Student: The target is the curli production assembly/transport component CsgE from Salinibacter, possibly one domain of it: MRGLVVDETITPQGRTFYTEFYGVWQSPPVDGFYTVEVREKPTPGRAALVRVFVNDDVTFQARLQPRTDIAERALQAARRTYGYVRSGQGILQIY

The starting antibody Fv is: VH: QVQLVQSGAEVKKPGASVKVSCKASGYTFTKYSIHWVRQAPGQGLEWMGYISPKSGNAKYNEKFKGKATMTSDTSASTAYMELSSLRSDDTAVYYCAREGDDTPALTYWGQGTTVTVSS VL: DIVMTQSPSTLSASVGDRVTITCKASQSIDEFLAWYQQKPGKAPKLLISDATTLQSGVPSRFSGSGSGTEFTLTISSLQPDDFATYFCQQYLLAPLTFGQGTKLEIK

Modelled complex:
Amino acid sequence: MRGLVVDETITPQGRTFYTEFYGVWQSPPVDGFYTVEVREKPTPGRAALVRVFVNDDVTFQARLQPRTDIAERALQAARRTYGYVRSGQGILQIY
Amino acid sequence: QVQLVQSGAEVKKPGASVKVSCKASGYTFTKYSIHWVRQAPGQGLEWMGYISPKSGNAKYNEKFKGKATMTSDTSASTAYMELSSLRSDDTAVYYCAREGDDTPALTYWGQGTTVTVSS
Amino acid sequence: DIVMTQSPSTLSASVGDRVTITCKASQSIDEFLAWYQQKPGKAPKLLISDATTLQSGVPSRFSGSGSGTEFTLTISSLQPDDFATYFCQQYLLAPLTFGQGTKLEIK
């Protein structure tokens, strides 16, 4: 089971980032509860800003420029977020 | 128009506690975290952490873990930072700040709260 | 932690001068760099976000450039209102970190 990943992306590029992130995301084996969220700041006329959160702690962010390899950035985000969760930072003890 | 209005200056003795408030208006309080930044006299700016009013979760700069406690009261649209076991080197101006609508850069700042710790 | 190093620490200049302040990051921060202006007794004011994006209401004589590890703030023609302390700040990763500041003084 992958665990909960909330999609709050807005633009097509943001949706692609979420899809790629979710496709590579695996929950680390940790005790405790956490929520992963993929959020996007609206930036009309600028490259989309995507951010990944674990219980409101930002673990990754990037602007998705026209030439950005979104799959590569999503993999990078998943690796960084995995390391963050595995370290136990931001993990809630009980809900 | 987004505003952050902080509580007034405090003079404290070593060993005491102080709780600084930051009242937000002009936006939905739970939509953005409130950051805290300190500036010792004649010194630069140090990021202390933030509080998420939506979840109640706080993230601290490791330097201030155990010294600072960040909370919020959603019904009052107010963030708080409490400093415990005050020492003279806690003397500083403390700012609250919020991200911009389209940038994580700190766009909106409170006026600052001066905390003076003297024996 | 990402260390931000500003140079110079103090800069003396005259009205009308072109001034440049440099900020170096200890590792790549992409474009996640802000510049702030601070006058005595006042909160910092955001001038530039994302290394180059001028904030609303900031005069066009201010500009930012750079990406990765090296960034500059330029004031093309210094005005009396510009004498202040300037800070760069990275916001790629927590802990957020500021440069030590550059005090811009009247010559």

Tutor: All structures and binding effects here are computed estimates, untested by experiment.

Student: Numbering sequentially along each chain, light Leu92 in CDR-L3 makes a backbone hydrogen bond to target Gln61. Does the Leu92 to Ala variant bind more tightly than the starting design, our reference?

Tutor: No, it is predicted to bind less tightly. The backbone bond survives and heavy-chain salt bridges appear, but light Leu93 leaves target Arg80 and heavy Asn57 loses its bond to target Asn55. Leucine may help position the loop, and it stays.

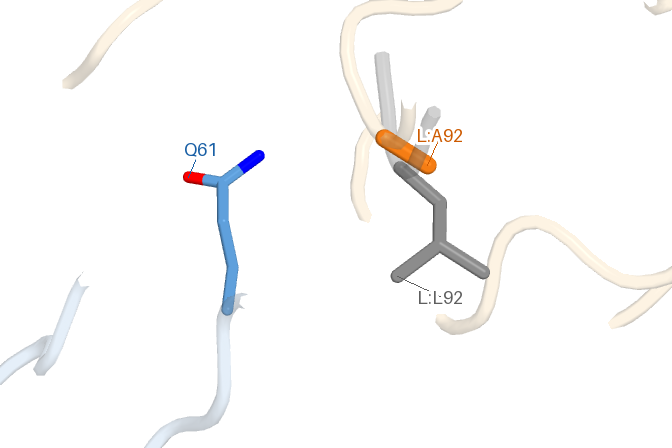
Light Leu92 to Ala beside target Gln61, with the old side chain gray, the new one orange and the target blue. These views use one predicted model apiece and draw its polar contacts as dashes; only those that persist from model to model count as bonds in the text.

Student: Heavy Ser55 hydrogen-bonds to target Asp56, light Phe32 rests against target Leu49, Gln61 and Ala62, and light Tyr91's backbone bonds to that Gln61. Would Ser55 to His, Phe32 to Asn and Tyr91 to Gln together mature affinity?

Tutor: No, predicted affinity erodes sharply, and no reliable binding arrangement emerges. Losing the phenyl ring's nonpolar contact is a plausible cause, though the mutations cannot be separated.

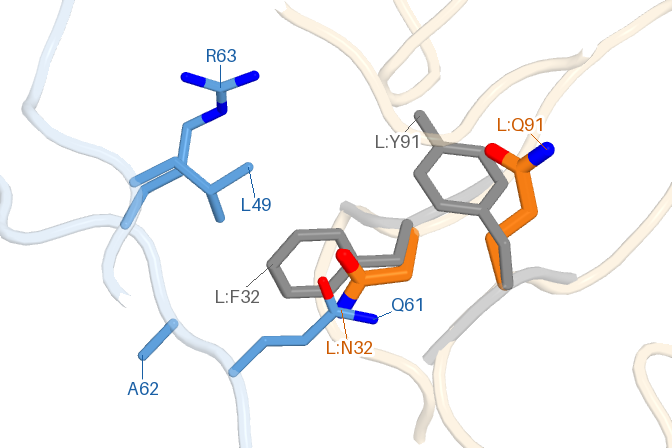
Light Phe32 to Asn and Tyr91 to Gln, overlaid on the reference pose near target Leu49 and Gln61.

Student: In CDR-H2, heavy Tyr50 bonds to the backbone of target Asp56, heavy Lys54 has no lasting contact, and heavy Lys59 grazes target Asp57 and Tyr84. Is combining Tyr50 to His, Lys54 to Asn and Lys59 to Tyr harmful or helpful?

Tutor: Very harmful in the model, which cannot place the antibody with confidence. Histidine may fall short of tyrosine's hydrogen bond, and removing two lysines may weaken attraction to this acidic loop.

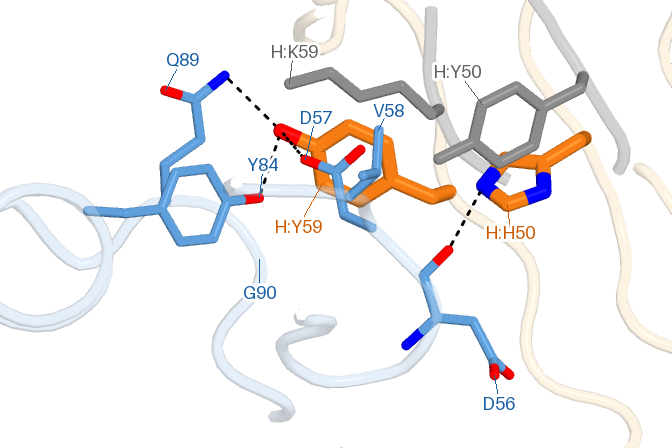
Heavy Lys59 to Tyr and Tyr50 to His near target Asp56, Asp57 and Tyr84.

Student: Light Asp50 in CDR-L2 forms salt bridges with target Arg46 and Arg63. Tighter or looser binding after Asp50 to Asn, along with heavy Ser55 to Asp and light Phe32 to Leu?

Tutor: Much looser, by prediction, with no dependable pose. Each mutation could contribute: asparagine gives up the charge pairing, aspartate faces the like charge of target Asp56, and leucine offers less surface than the ring.

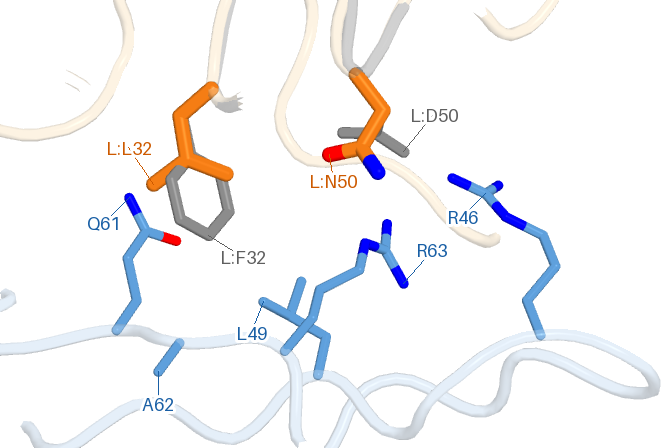
Light Phe32 to Leu and Asp50 to Asn, overlaid on the reference pose near target Arg46, Leu49 and Arg63.

Student: In CDR-H3, heavy Asp102 touches target Thr43, pairs with target Arg46 and bonds through its backbone to target Arg63. Heavy Asp101 and Thr103 only brush target Lys41. Do Asp101 to Tyr, Asp102 to Leu and Thr103 to Glu give better affinity?

Tutor: No, computed affinity is far poorer. The new contacts are too uncertain to explain why, though replacing three consecutive residues might reshape the loop.

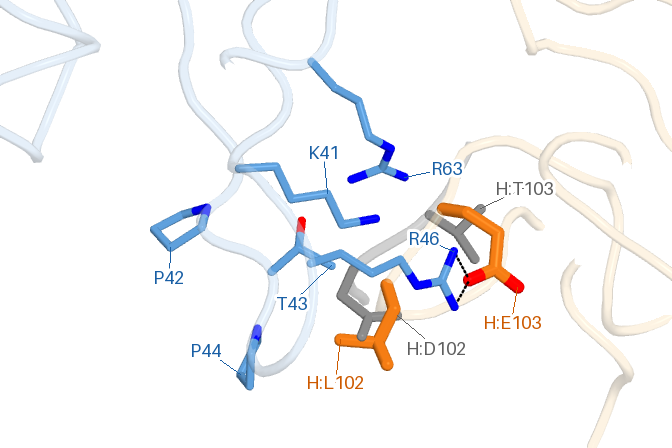
Heavy Asp102 to Leu and Thr103 to Glu near target Lys41, Thr43, Arg46 and Arg63.

Student: Heavy Tyr50 and Ser52 both meet target Asp56, while light Phe32 covers target Leu49. Does a variant with Tyr50 to Ala, Ser52 to Arg and Phe32 to Trp bind more tightly?

Tutor: No, it is expected to bind far less tightly, and its placement is unresolved. Alanine cannot make tyrosine's hydrogen bond, and the two larger side chains may crowd the interface.

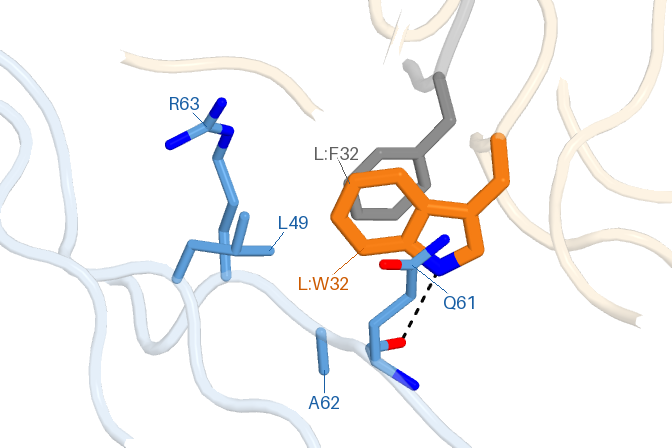
Light Phe32 to Trp near target Leu49, Gln61 and Ala62.

Student: Would light Phe32 to Leu alone, where CDR-L1 meets target Leu49, Gln61 and Ala62, count as affinity-maturing?

Tutor: No, it severely erodes predicted affinity and leaves no convincing pose. Being hydrophobic is apparently insufficient here, and the flat ring probably matters. This mutation could also account for the earlier loss in the variant containing it.

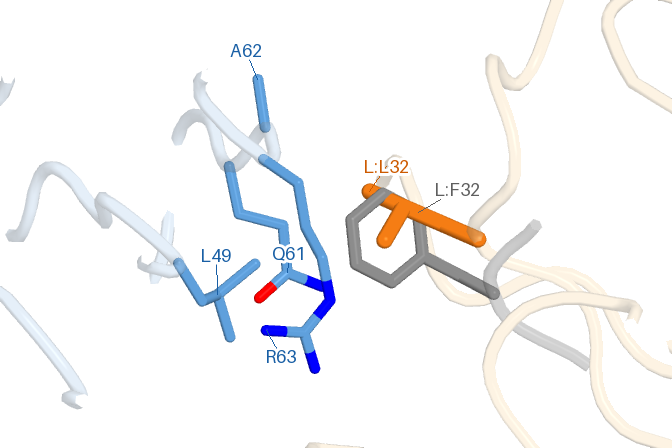
Light Phe32 to Leu near target Leu49, Gln61 and Ala62.

Student: Light Thr53 in CDR-L2 only just reaches target Arg46. Is Thr53 to Trp harmful or helpful?

Tutor: Helpful, the model predicts, and this variant becomes the reference. Tryptophan lies against target Thr43, Arg46 and Arg63. A broad aromatic face suits arginine's flat, charged group, which may outweigh the loss of the salt bridges from heavy Asp102 and light Asp50 to target Arg46.

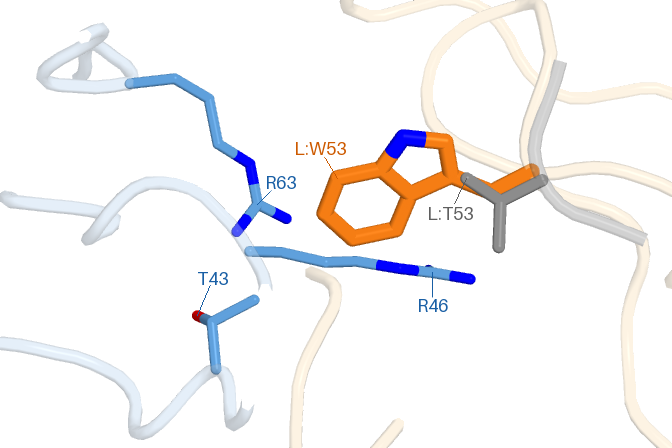
Light Thr53 to Trp beside target Thr43, Arg46 and Arg63.

Student: In this reference, heavy Lys59 leans on target Asp57. Tighter or looser after Lys59 to Arg?

Tutor: Neither, really, as modelled. Arginine keeps that contact and bonds to the backbone of target Val58, but heavy Tyr50 loses its bond to target Asp56. The two changes may cancel, and lysine stays.

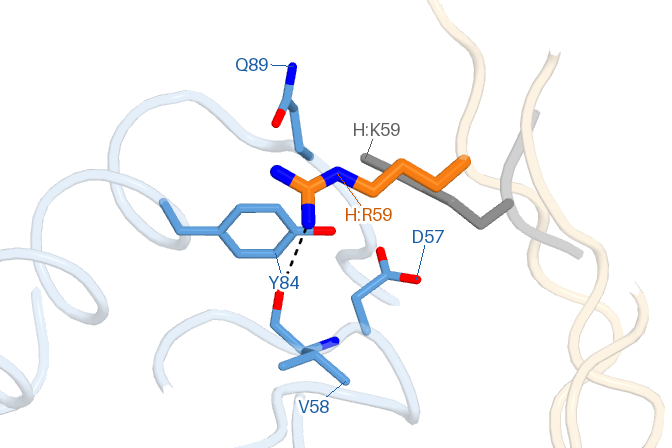
Heavy Lys59 to Arg near target Asp57 and Val58.

Student: Heavy Lys54 sits near the like charge of target Arg39, light Asp50 pairs with target Arg63, and light Leu92 keeps its backbone bond to target Gln61. Do Lys54 to Ile, Asp50 to Asn and Leu92 to Asp improve affinity?

Tutor: No, predicted affinity is much poorer, without a trustworthy pose. Any relief of repulsion seems to be outweighed, perhaps by losing the salt bridge or the leucine.

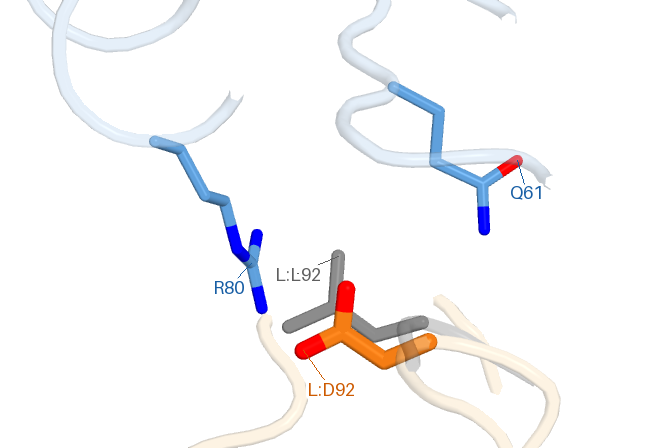
Light Leu92 to Asp near target Gln61 and Arg80.

Student: Heavy Gly100 bonds through its backbone to target Lys41, heavy Asp101 skims target Lys41 and Pro42, and light Trp53 covers the two target arginines. Does combining Gly100 to Asp, Asp101 to Tyr and Trp53 to Thr tighten binding?

Tutor: No, modelled binding is far weaker, and the contacts cannot be read reliably. The tryptophan is gone, and a side chain at heavy position 100 may disturb a backbone shape that glycine allows.

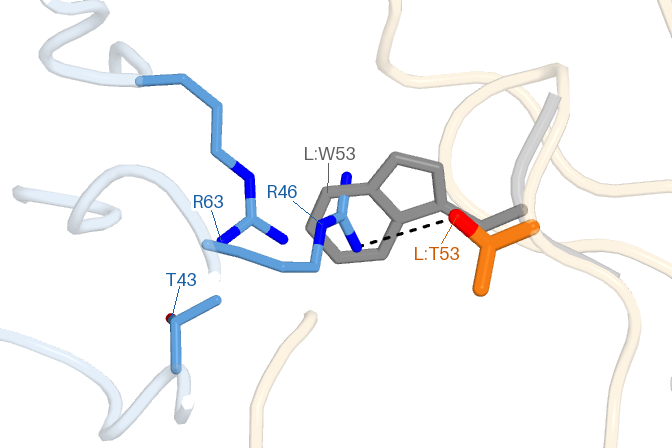
Light Trp53 to Thr near target Thr43, Arg46 and Arg63.

Student: Light Leu93 in CDR-L3 lies against target Arg80. Would Leu93 to Phe mature affinity?

Tutor: No, computed affinity stays flat, so leucine remains. The ring meets the same arginine, seemingly adding little, while heavy Ser52 loses a hydrogen bond to target Asp56.

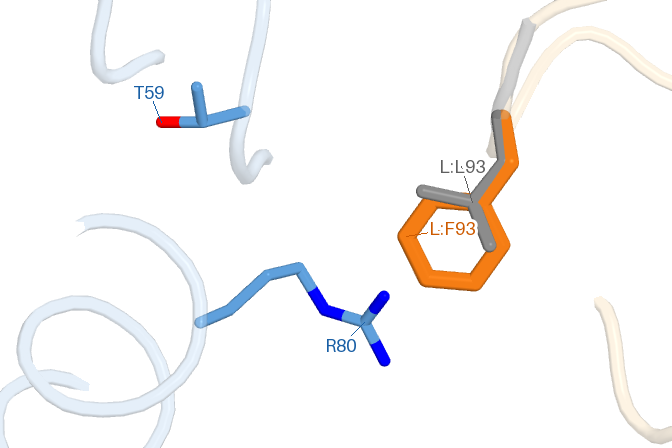
Light Leu93 to Phe near target Thr59 and Arg80.

Student: Back at target Leu49, Gln61 and Ala62, is light Phe32 to Tyr harmful or helpful?

Tutor: It is predicted to be very harmful, with no settled pose. Tyrosine adds only a hydroxyl, which suggests a snug site with no room or bonding partner for it.

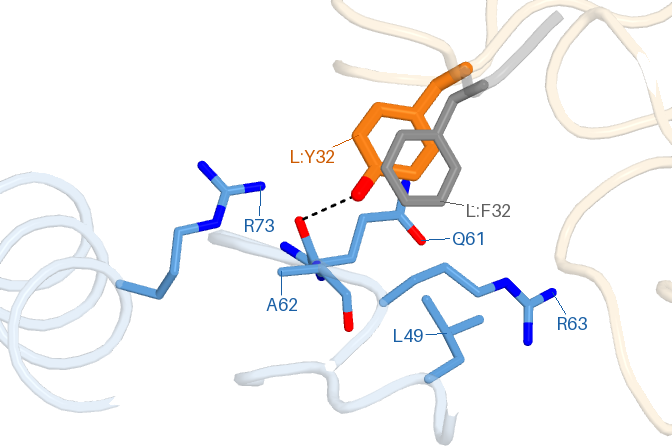
Light Phe32 to Tyr near target Leu49, Gln61 and Ala62.

Student: Heavy Asp102 still touches target Thr43 and makes its backbone bond to target Arg63. Tighter or looser after Asp102 to Phe?

Tutor: Neither, by prediction, and aspartate stays. Phenylalanine keeps both contacts and reaches target Pro44. Heavy Lys59 gains a bond to target Tyr84, while heavy Ser52 loses one to target Asp56. With its salt bridge already absent in this reference, the aspartate's charge seems dispensable.

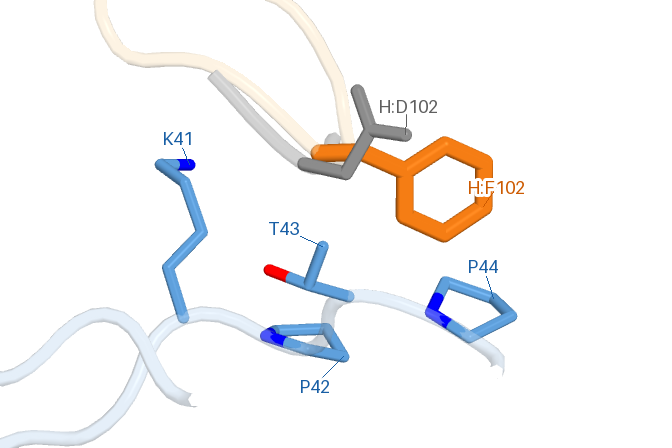
Heavy Asp102 to Phe near target Thr43 and Pro44.

Student: Heavy Ser55 in CDR-H2 hydrogen-bonds to target Asp56. Does Ser55 to Lys give better affinity?

Tutor: No, poorer affinity is expected. Lysine touches the aspartate but loses the hydrogen bond. A short, well-placed hydroxyl appears more useful here than an opposite charge on a long, flexible chain.

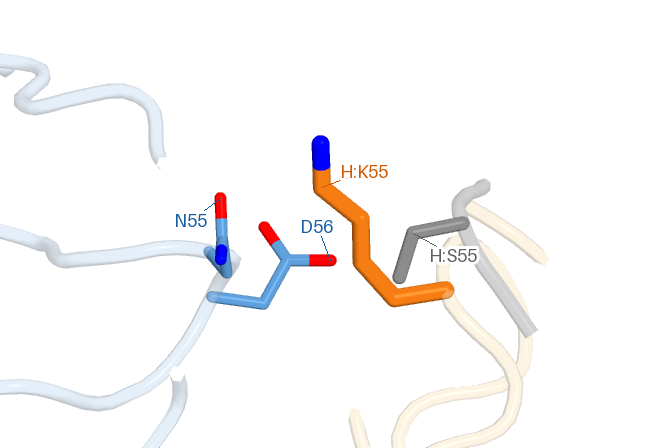
Heavy Ser55 to Lys beside target Asn55 and Asp56.

Student: Light Asp30 pairs with target Arg73, heavy Asp101 grazes target Pro42, and light Trp53 rests on target Arg46 and Arg63. Does the variant with Asp30 to Glu, Asp101 to Tyr and Trp53 to Thr bind more tightly?

Tutor: No, about as tightly in the model, so the reference stands. Glutamate keeps the salt bridge, tyrosine settles against target Pro42, and both threonine and light Asp50 bond to target Arg46, perhaps offsetting the missing tryptophan. Two of these mutations also accompany heavy Gly100 to Asp, making that the likeliest cause of the earlier variant's loss.

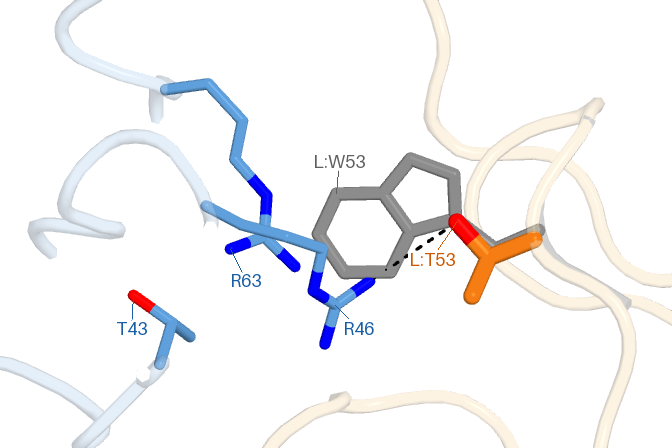
Light Trp53 to Thr with target Thr43, Arg46 and Arg63.

Student: Heavy Ser33 in CDR-H1 has no consistent contact, heavy Ser55 bonds to target Asp56, and heavy Asp101 skims target Lys41 and Pro42. Would Ser33 to Tyr, Ser55 to Thr and Asp101 to Glu mature affinity?

Tutor: Yes, they mature predicted affinity, and all three are kept. Tyrosine hydrogen-bonds to target Arg39 and Asp56 and lies against target Phe53. Threonine preserves the hydroxyl bond, and glutamate remains peripheral. Heavy Asn57 gains contact with target Asp56 as heavy Ser52 loses its bond there. The new contacts mostly involve the tyrosine, but no variant isolates its effect.

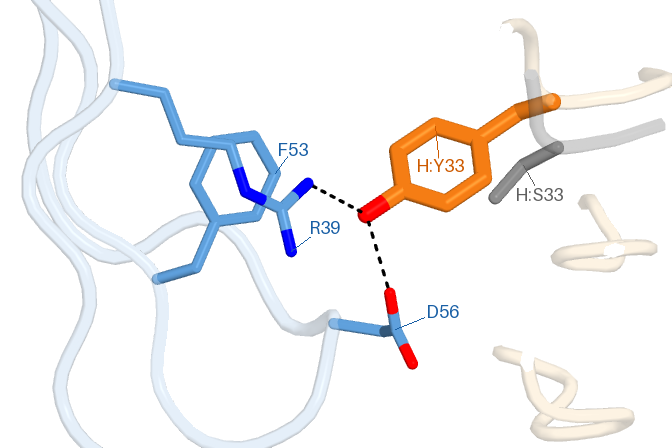
Heavy Ser33 to Tyr beside target Arg39, Phe53 and Asp56.

Student: Which design is best overall?

Tutor: The one carrying light Thr53 to Trp with heavy Ser33 to Tyr, Ser55 to Thr and Asp101 to Glu. It is predicted to bind far better than the start, with moderate confidence in its interface: VH: QVQLVQSGAEVKKPGASVKVSCKASGYTFTKYYIHWVRQAPGQGLEWMGYISPKTGNAKYNEKFKGKATMTSDTSASTAYMELSSLRSDDTAVYYCAREGEDTPALTYWGQGTTVTVSS VL: DIVMTQSPSTLSASVGDRVTITCKASQSIDEFLAWYQQKPGKAPKLLISDATWLQSGVPSRFSGSGSGTEFTLTISSLQPDDFATYFCQQYLLAPLTFGQGTKLEIK

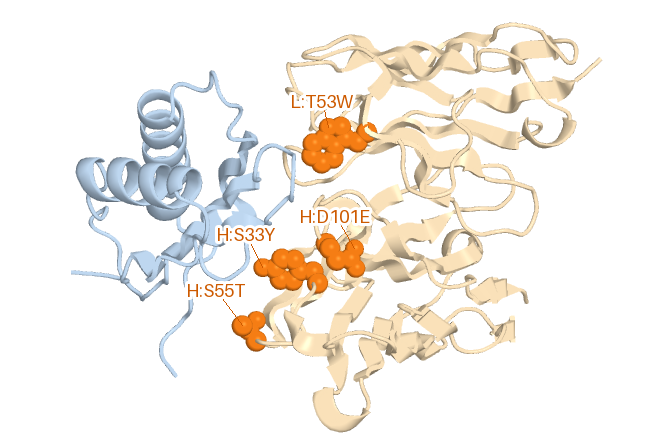
The final complex, with the target pale blue, the binder pale orange and the mutated side chains as orange spheres.

Student: What does this target want from a binder?

Tutor: The predictions favor well-fitted aromatic rings: light Phe32 against target Leu49, Gln61 and Ala62, light Trp53 against target Arg46 and Arg63, and probably heavy Tyr33 against target Phe53. Around target Asp56 they favor hydrogen-bond donors, including heavy Tyr50 and a small hydroxyl side chain at heavy position 55.

Acidic residues meet the target's positive charges: heavy Glu99 pairs with target Lys41 and Arg51, light Asp30 with target Arg73, and light Asp50 with target Arg63, though none is mutated alone. Light Leu92 and probably heavy Gly100 are worth keeping, while heavy positions 59 and 102 and light position 93 allow some variation. The predictions argue against lysine at heavy position 55 and, most strongly, against replacing light Phe32, even with leucine or tyrosine.